# Mutating an antibody Fv against a ChsH2 OB-fold protein

The target is a ChsH2 C-terminal OB-fold domain-containing protein from Bradyrhizobium, possibly represented here by one domain. Its site spans strands and loops that mix hydrophobic and charged side chains.

Target sequence: MVRRIALRDDLFVEGPPPRLVCGKCFETGEISYPLRADARDRVEVDGAGTLLNFTRVLRGIPGLNTSFAIGLIKLDAGPVLTAPLVDWENADLRSGARVSMVIGEIKRDASGNVFVGPKFRPAESVGT

Starting Fv: VH: QVQLLESGAVLARPGTSVKISCKASGFTSTSLNMHWVKQRPGQGLEWIGGNYPRYDFTMYDPKFQGRVTITADTSTSTVFMELSSLRSEDTAVYYCARIFNMGLDYWGQGTLVTVSS VL: DIQMTQSPSSLSASVGDRVTITCKASQDIELDLSWYQQKPEKAPKSLIYYSFLLDDGVPSRFSGSGSGTDYTLTISSLQPEDFATYYCLQDLDFPYTFGGGTKVEIK

Computed backbone of the complex, before any changes:
């Protein structure tokens, strides 16, 4: 039996649309990610944001079929987080690119259980 | 007042079993996903296993497979670890630890298990 | 299993020193590395997650860096309360594995 398991507690909700689980400081309104275990205010925020920086692990390593990228994302709601990038093969990955969150496979164990979490892809629309 | 409270120290004889509890209270999340970590006196940290009750999923380090059982009682917000066929090398502090975000960010106070012949 | 090689196993340092601790993984762990501080007879305390993100309440003199197989914890100016044992943990794949620890002692 294959299970679809959230990699971590309280990082996201599936949607539609999928959202990130964050803390909100009541006094300042500041949004933080991930949710702290003792947070008083829990909020769900849209996964839209801006790519601040990224790393392509396998740039220049021919013959390995393990190409992937990790991004540092500033959410429009304020928090910064690190997550895998997807669907970037046909996009111009650069600092400042707009991204949106999806939930996808992070890893799979030997029994075929799928652990899922937030990933970011290029935003589909510009200027609306 | 978030707390992972473990049960008290145990003195046990070789070949017997011990069951340690870990009660979660004050957490915003009701998840009982919990991991267990062993530390022998003067030694480093060693991961034992993790339990994901919502998914009916439990993982153990192969070194403990067959001797350890991790279970949860969601009605009391309590997770248990049972270790059987105790040996002298099982003398250690056992921590429950929670994956709330990325990493083991909340830890119980530890339960000392002493195995003496 | 993913092996974590932590170095050094111990070091002596003075208050104000810059301290660097490294962990090397047997395979790419994709930034799924956290750092913990443990003082004698206490539970570990989380310092860094996702290789470089400071946990809440952790002083800014602590920083994490690295990617792939090589990861580093740095204390920019060692304080008296920083004398402790430090561990890295990979949580990319089961079984999760800790580094062997680095004891930071006062010189």
């Amino acid at each position: 039996m294959v299970r679809r398991i959230a990699l971590r507690d309280d990082l996201f909700v599936e949607g539609p649309p999928p959202r990130l689980v964050c803390g909100k400081c009541f006094e300042t309104g500041e949004i933080s990610y991930p949710l702290r275990a003792d947070a008083r205010d829990r909020v769900e925020v849209d996964g839209a944001g801006t790519l601040l920086n990224f790393t392509r692990v396998l740039r220049g390593i021919p013959g390995l079929n393990t190409s992937f990228a990790i991004g540092l994302i500033k959410l429009d709601a304020g928090p910064v987080l690190t997550a895998p990038l997807v669907d970037w093969e046909n996009a111009d990955l650069r600092s400042g690119a707009r991204v949106s969150m999806v939930i996808g496979e992070i890893k799979r164990d030997a029994s075929g259980n799928v652990f899922v979490g937030p990933k970011f892809r290029p935003a589909e629309s510009v200027g609306t | 007042q978030v707390q992972l409270l473990e049960s008290g120290a145990v003195l046990a004889r070789p070949g017997t079993s011990v069951k340690i509890s870990c009660k979660a209270s004050g957490f915003t999340s009701t998840s009982l996903n919990m991991h267990w970590v062993k530390q022998r006196p003067g030694q480093g940290l060693e991961w034992i296993g993790g339990n994901y009750p919502r998914y009916d999923f439990t993982m153990y380090d192969p070194k403990f497979q067959g001797r350890v059982t991790i279970t949860a009682d969601t009605s009391t917000s309590t997770v248990f670890m049972e270790l059987s066929s105790l040996r002298s090398e099982d003398t250690a502090v056992y921590y429950c630890a929670r994956i709330f975000n990325m990493g083991l960010d909340y830890w119980g106070q530890g339960t000392l298990v002493t195995v003496s012949s | 299993d993913i092996q974590m090689t932590q170095s050094p196993s111990s070091l002596s340092a003075s208050v104000g020193d810059r301290v660097t601790i490294t962990c090397k993984a047997s395979q790419d762990i994709e930034l799924d590395l956290s750092w913990y501080q443990q003082k004698p007879e206490k539970a570990p305390k989380s310092l860094i997650y996702y290789s470089f993100l400071l946990d809440d309440g952790v002083p800014s003199r602590f920083s994490g860096s690295g990617s792939g197989t090589d990861y580093t914890l740095t204390i920019s100016s060692l304080q008296p309360e920083d004398f402790a044992t430090y561990y890295c943990l990979q949580d990319l794949d089961f079984p999760y594995t800790f580094g062997g620890g680095t004891k930071v002692e006062i010189k």

All complexes are modeled, so structures and binding outcomes are predictions rather than measurements. Numbering is sequential along each chain. Binder residues are marked VH or VL, and unmarked residues belong to the target. Each mutant is made from, and compared with, the incumbent, the best design so far.

## VH R98Y

What happens when tyrosine replaces arginine at the base of CDR-H3?

Result: The mutant is a better predicted binder and becomes the incumbent. The arginine has no steady target contact, while the tyrosine grazes Arg8 and Asp9. The pose shifts, bringing VH Tyr52 onto Ile5 and VL Tyr50 onto Phe68. Removing a positive charge near Arg8 may help.

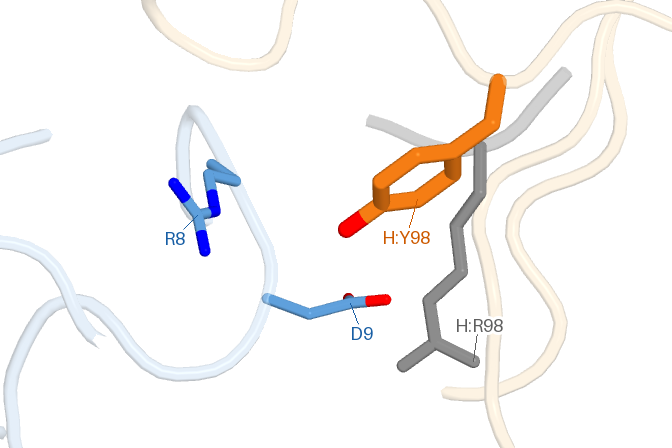
VH R98Y, with the old side chain gray, the new one orange and target Arg8 and Asp9 blue. Only one of the repeated predictions is pictured each time, with dashes for its possible hydrogen bonds; some don't hold up in repeat predictions, and the text doesn't count them.

## VH N101D, VL D32S, VL D56K

How does redistributing charge across three loops fare?

Result: The calculation strongly disfavors it and finds no reliable pose. In the incumbent, VL Asp56 forms a salt bridge with Arg36, which lysine might repel, though the mutations are not tested separately.

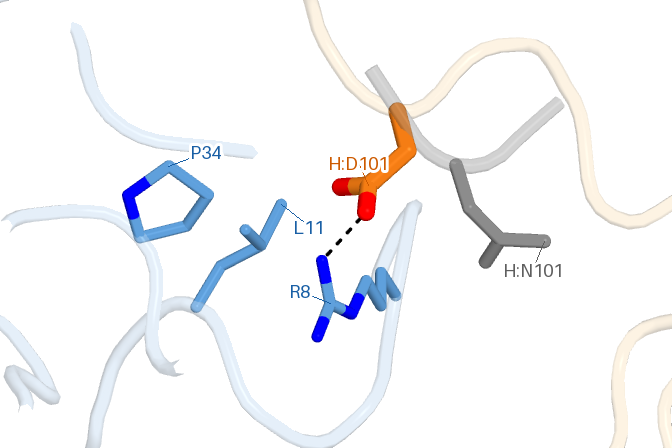
VH N101D with target Arg8, Leu11 and Pro34.

## VH S29R, VH Y55V, VL Y96F

What if an arginine is added and two tyrosines are replaced?

Result: By the model, binding is far less likely, and the complex is uncertain. VH Tyr55 in CDR-H2 normally lies against Ile5 and hydrogen-bonds to the Ala6 backbone, whereas the other two positions make only glancing contact. Valine may cover this strand less well.

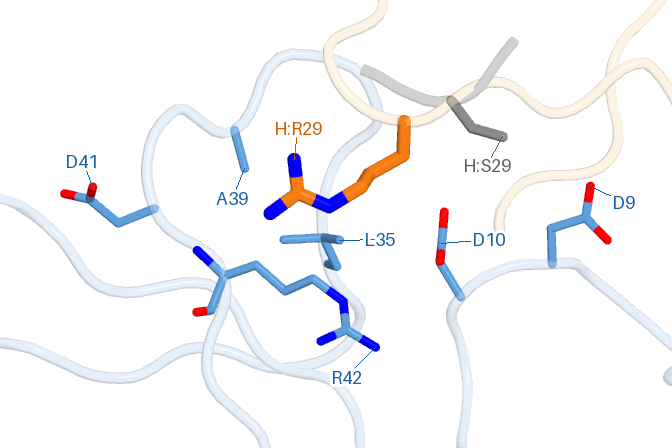
VH S29R with target Asp9, Asp10 and Arg42.

## VH Y55H, VH N101W, VH L104F

What do new rings in CDR-H2 and CDR-H3 do?

Result: They are predicted to be harmful. In a shifted pose, VH His55 keeps the strand contacts and VH Trp101 gains Leu11 and Tyr33. However, VH Phe104 loses the leucine's contact with Pro34, and VH Met102 leaves Leu11, so the new packing may merely displace the old.

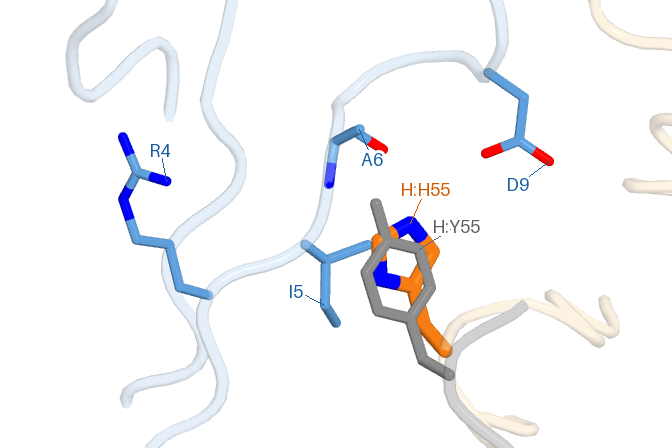
VH Y55H with target Ile5 and Ala6.

## VH Y106F, VL D32L, VL D93S

What follows from removing a hydroxyl and two acids?

Result: The mutant is a much poorer predicted binder, with no dependable placement. VL Asp93 sits near the like-charged Asp109 but also hydrogen-bonds to the Ala110 backbone, and VH Tyr106 rests on Ala37. Relieving an apparent repulsion may cost useful contacts.

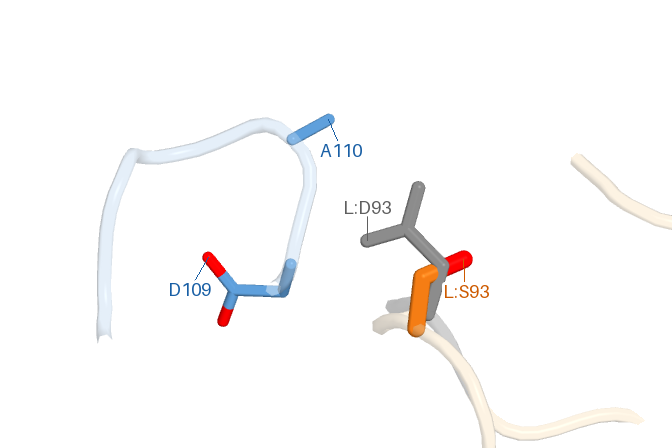
VL D93S, laid onto the incumbent's pose, with target Asp109 and Ala110.

## VH F57E, VH Y98F, VL L92F

What if one phenylalanine goes and two arrive?

Result: This is strongly disfavored, and the model cannot settle on a complex. VH Phe57 in CDR-H2 ordinarily covers Arg3 and Ile5. Glutamate could complement the arginine but probably suits the isoleucine poorly.

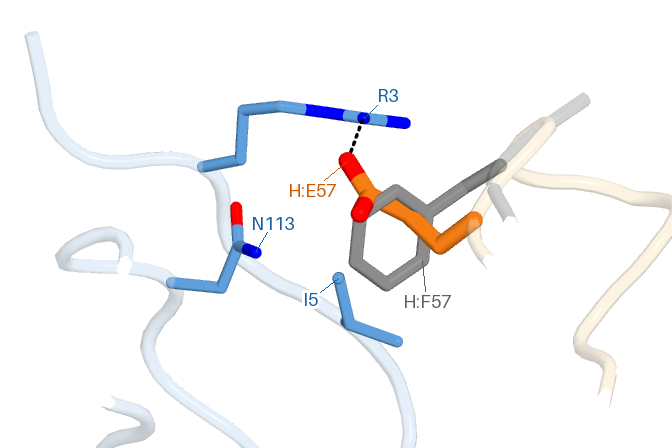
VH F57E with target Arg3, Ile5 and Asn113.

## VH T28D, VH L32V, VH N101L

How do two CDR-H1 mutations combine with a CDR-H3 leucine?

Result: Predicted binding is far worse, with no convincing pose. The original VH Thr28 pairs backbones with Ala37 and touches Ala39, while the other two positions contact little. Aspartate might be unwelcome near Asp38.

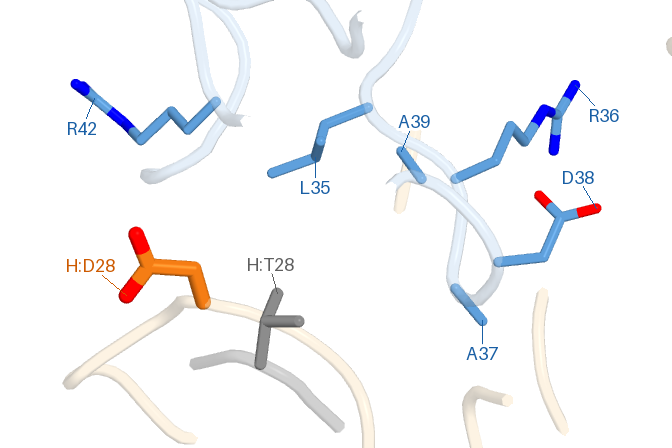
VH T28D with target Ala37, Asp38 and Ala39.

## VH N101G, VH M102L, VH G103L

What does changing Asn-Met-Gly to Gly-Leu-Leu in CDR-H3 do?

Result: The calculation strongly favors it, making this the incumbent. VH Leu103 lies against Arg8 and Leu11, where glycine has no lasting contact. VH Leu102 reaches Pro84 and Ile106 instead of the methionine's partner, Leu11. VH Gly101 only brushes Leu7, but its flexibility may let both leucines find nonpolar surface.

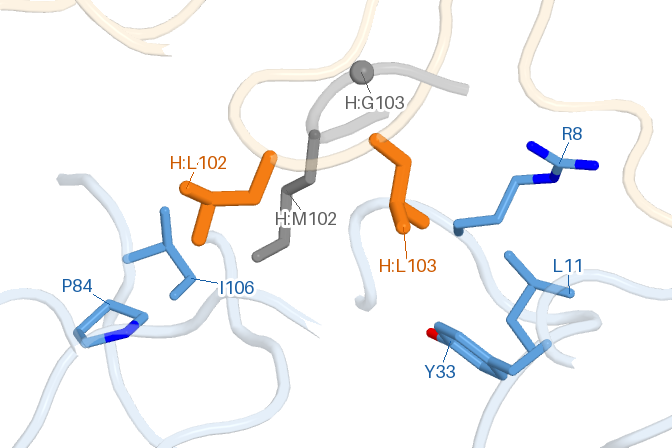
VH M102L and G103L, with the old binder laid onto the new pose, among target Arg8, Leu11, Pro84 and Ile106.

## VH R54K, VH F100L, VH L102Y

What if CDR-H3's ring moves and CDR-H2 exchanges basic residues?

Result: Together they are predicted to be very harmful, leaving no trustworthy pose. Each alters a contact: VH Arg54 forms a salt bridge with Asp9, VH Phe100 covers Leu7 and Arg8, and VH Leu102 meets Pro84 and Ile106. Any could explain the loss.

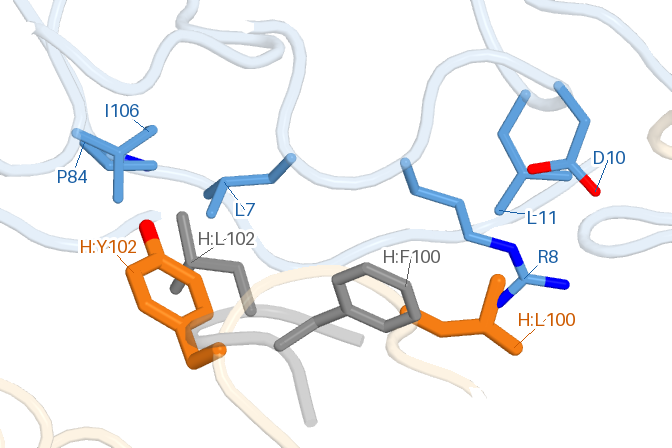
VH L102Y and F100L, laid onto the incumbent's pose, with target Leu7, Arg8, Pro84 and Ile106.

## VH N33R, VH Y55V, VL D93F

How does an arginine fare alongside two nonpolar replacements?

Result: The mutant is far less likely to bind, by the model. VH Arg33 adds a salt bridge to Asp9, but VL Phe93 loses the hydrogen bond to Ala110, and a shifted pose takes VH Tyr52 and VH Phe57 off Ile5. These losses may outweigh the new charge pair.

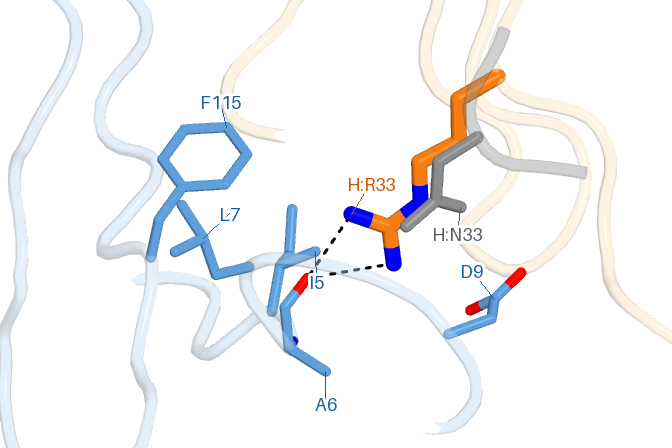
VH N33R with target Ala6 and Asp9.

## VH T30L, VH F57Y, VL Y96H

What comes of adding a leucine and changing two rings?

Result: The combination is strongly disfavored by the calculation. VH Tyr57 gains hydrogen bonds to Asp109 and Asn113, but VL His96 lacks the tyrosine's bond to Lys107. As the pose moves, VH Phe100 leaves Arg8 and VH Leu102 leaves Pro84, which may cancel the local gain.

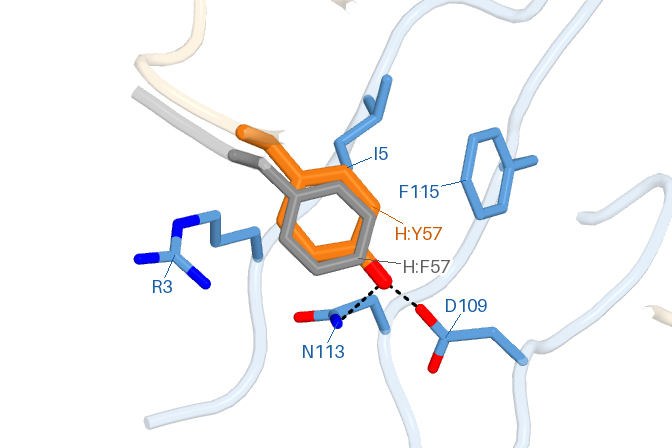
VH F57Y with target Arg3, Ile5, Asp109 and Asn113.

## VH S31K, VH Y55E, VL E30Q

What if VH gains two charges and VL loses one?

Result: The set is predicted to be helpful and is carried forward. VH Lys31 trades the serine's hydrogen bond to Asp9 for a salt bridge with Asp10 and a bond to the Leu35 backbone. VH Glu55 keeps contact with Ile5 and Ala6, and its backbone bonds to Arg3. VL Gln30 turns a faint contact with Arg59 into a hydrogen bond.

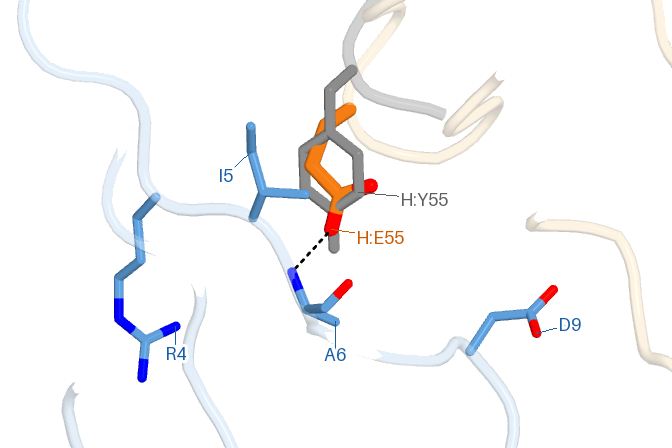
VH Y55E with target Arg4, Ile5 and Ala6.

## VH E55Y

What does restoring this tyrosine alone do?

Result: It gives a much poorer predicted binder. The Ile5 and Ala6 contacts persist, but the bond to Arg3 disappears, and VH Lys31 lets go of Leu35 and Ala37. Glutamate may better suit a strand bearing Arg3 and Arg4, although no salt bridge to either is modeled.

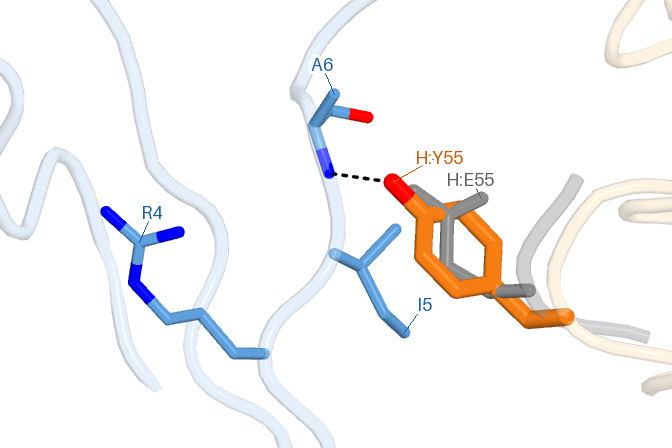
VH E55Y with target Arg4, Ile5 and Ala6.

## VH K31S, VH E55Y, VL L31I

How do two reversions fare with a CDR-L1 isoleucine?

Result: The model finds binding far less likely. The pose shifts and VL Ile31 settles against Val57 and Phe68, but VH Ser31 forfeits the Asp10 salt bridge. VH Tyr55 retains the backbone bond to Arg3 here, suggesting that this bond alone is insufficient.

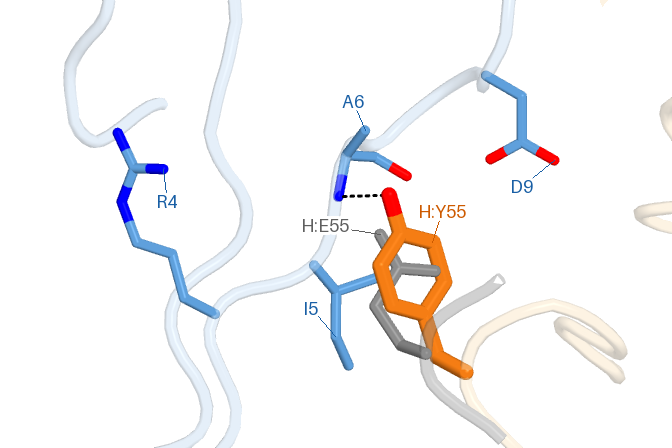
VH E55Y with target Arg4, Ile5, Ala6 and Asp9.

## VH F57L

What if leucine replaces this CDR-H2 phenylalanine?

Result: This single mutation is predicted to be very harmful, and no credible complex emerges. The ring spans Arg3, Ile5 and Asn113. Leucine is also hydrophobic, so a broad, flat shape probably matters.

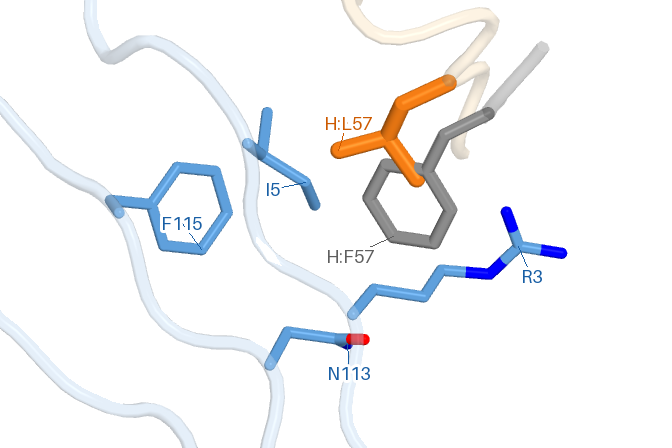
VH F57L, laid onto the incumbent's pose, with target Arg3, Ile5 and Asn113.

## What does this target want from a binder?

The best design, a far better predicted binder than the start, carries VH S31K, Y55E, R98Y, N101G, M102L and G103L, plus VL E30Q. Its interface is confidently modeled.

Final Fv: VH: QVQLLESGAVLARPGTSVKISCKASGFTSTKLNMHWVKQRPGQGLEWIGGNYPREDFTMYDPKFQGRVTITADTSTSTVFMELSSLRSEDTAVYYCAYIFGLLLDYWGQGTLVTVSS VL: DIQMTQSPSSLSASVGDRVTITCKASQDIQLDLSWYQQKPEKAPKSLIYYSFLLDDGVPSRFSGSGSGTDYTLTISSLQPEDFATYYCLQDLDFPYTFGGGTKVEIK

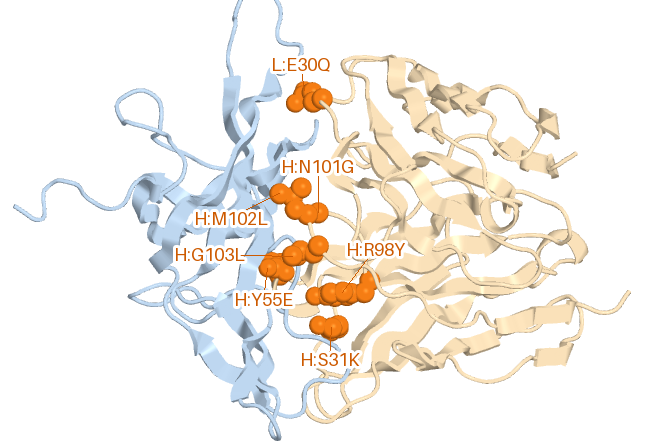
The final complex, with the target pale blue, the binder pale orange and mutated side chains as orange spheres.

The predictions favor a grip centered on the target's stretch from Arg3 to Leu11. Single mutations support phenylalanine at VH 57 and glutamate at VH 55 beside Arg3 and Ile5, and tyrosine at VH 98, which finally hydrogen-bonds to Asp9 and Asp10.

Grouped mutations support Gly-Leu-Leu at VH 101–103, with VH Leu103 against Arg8, Leu11, Tyr33 and Pro34. They also support lysine at VH 31 facing Asp10 and glutamine at VL 30 facing Arg59. In the final model, VH Asp105 also pairs with Arg8, while VL Asp91 and VL Tyr96 hold Lys107.

The calculations disfavor leucine at VH 57 and a return to tyrosine at VH 55. They also argue against combinations that gain a salt bridge or hydrogen bond while pulling neighboring loops off their packing partners.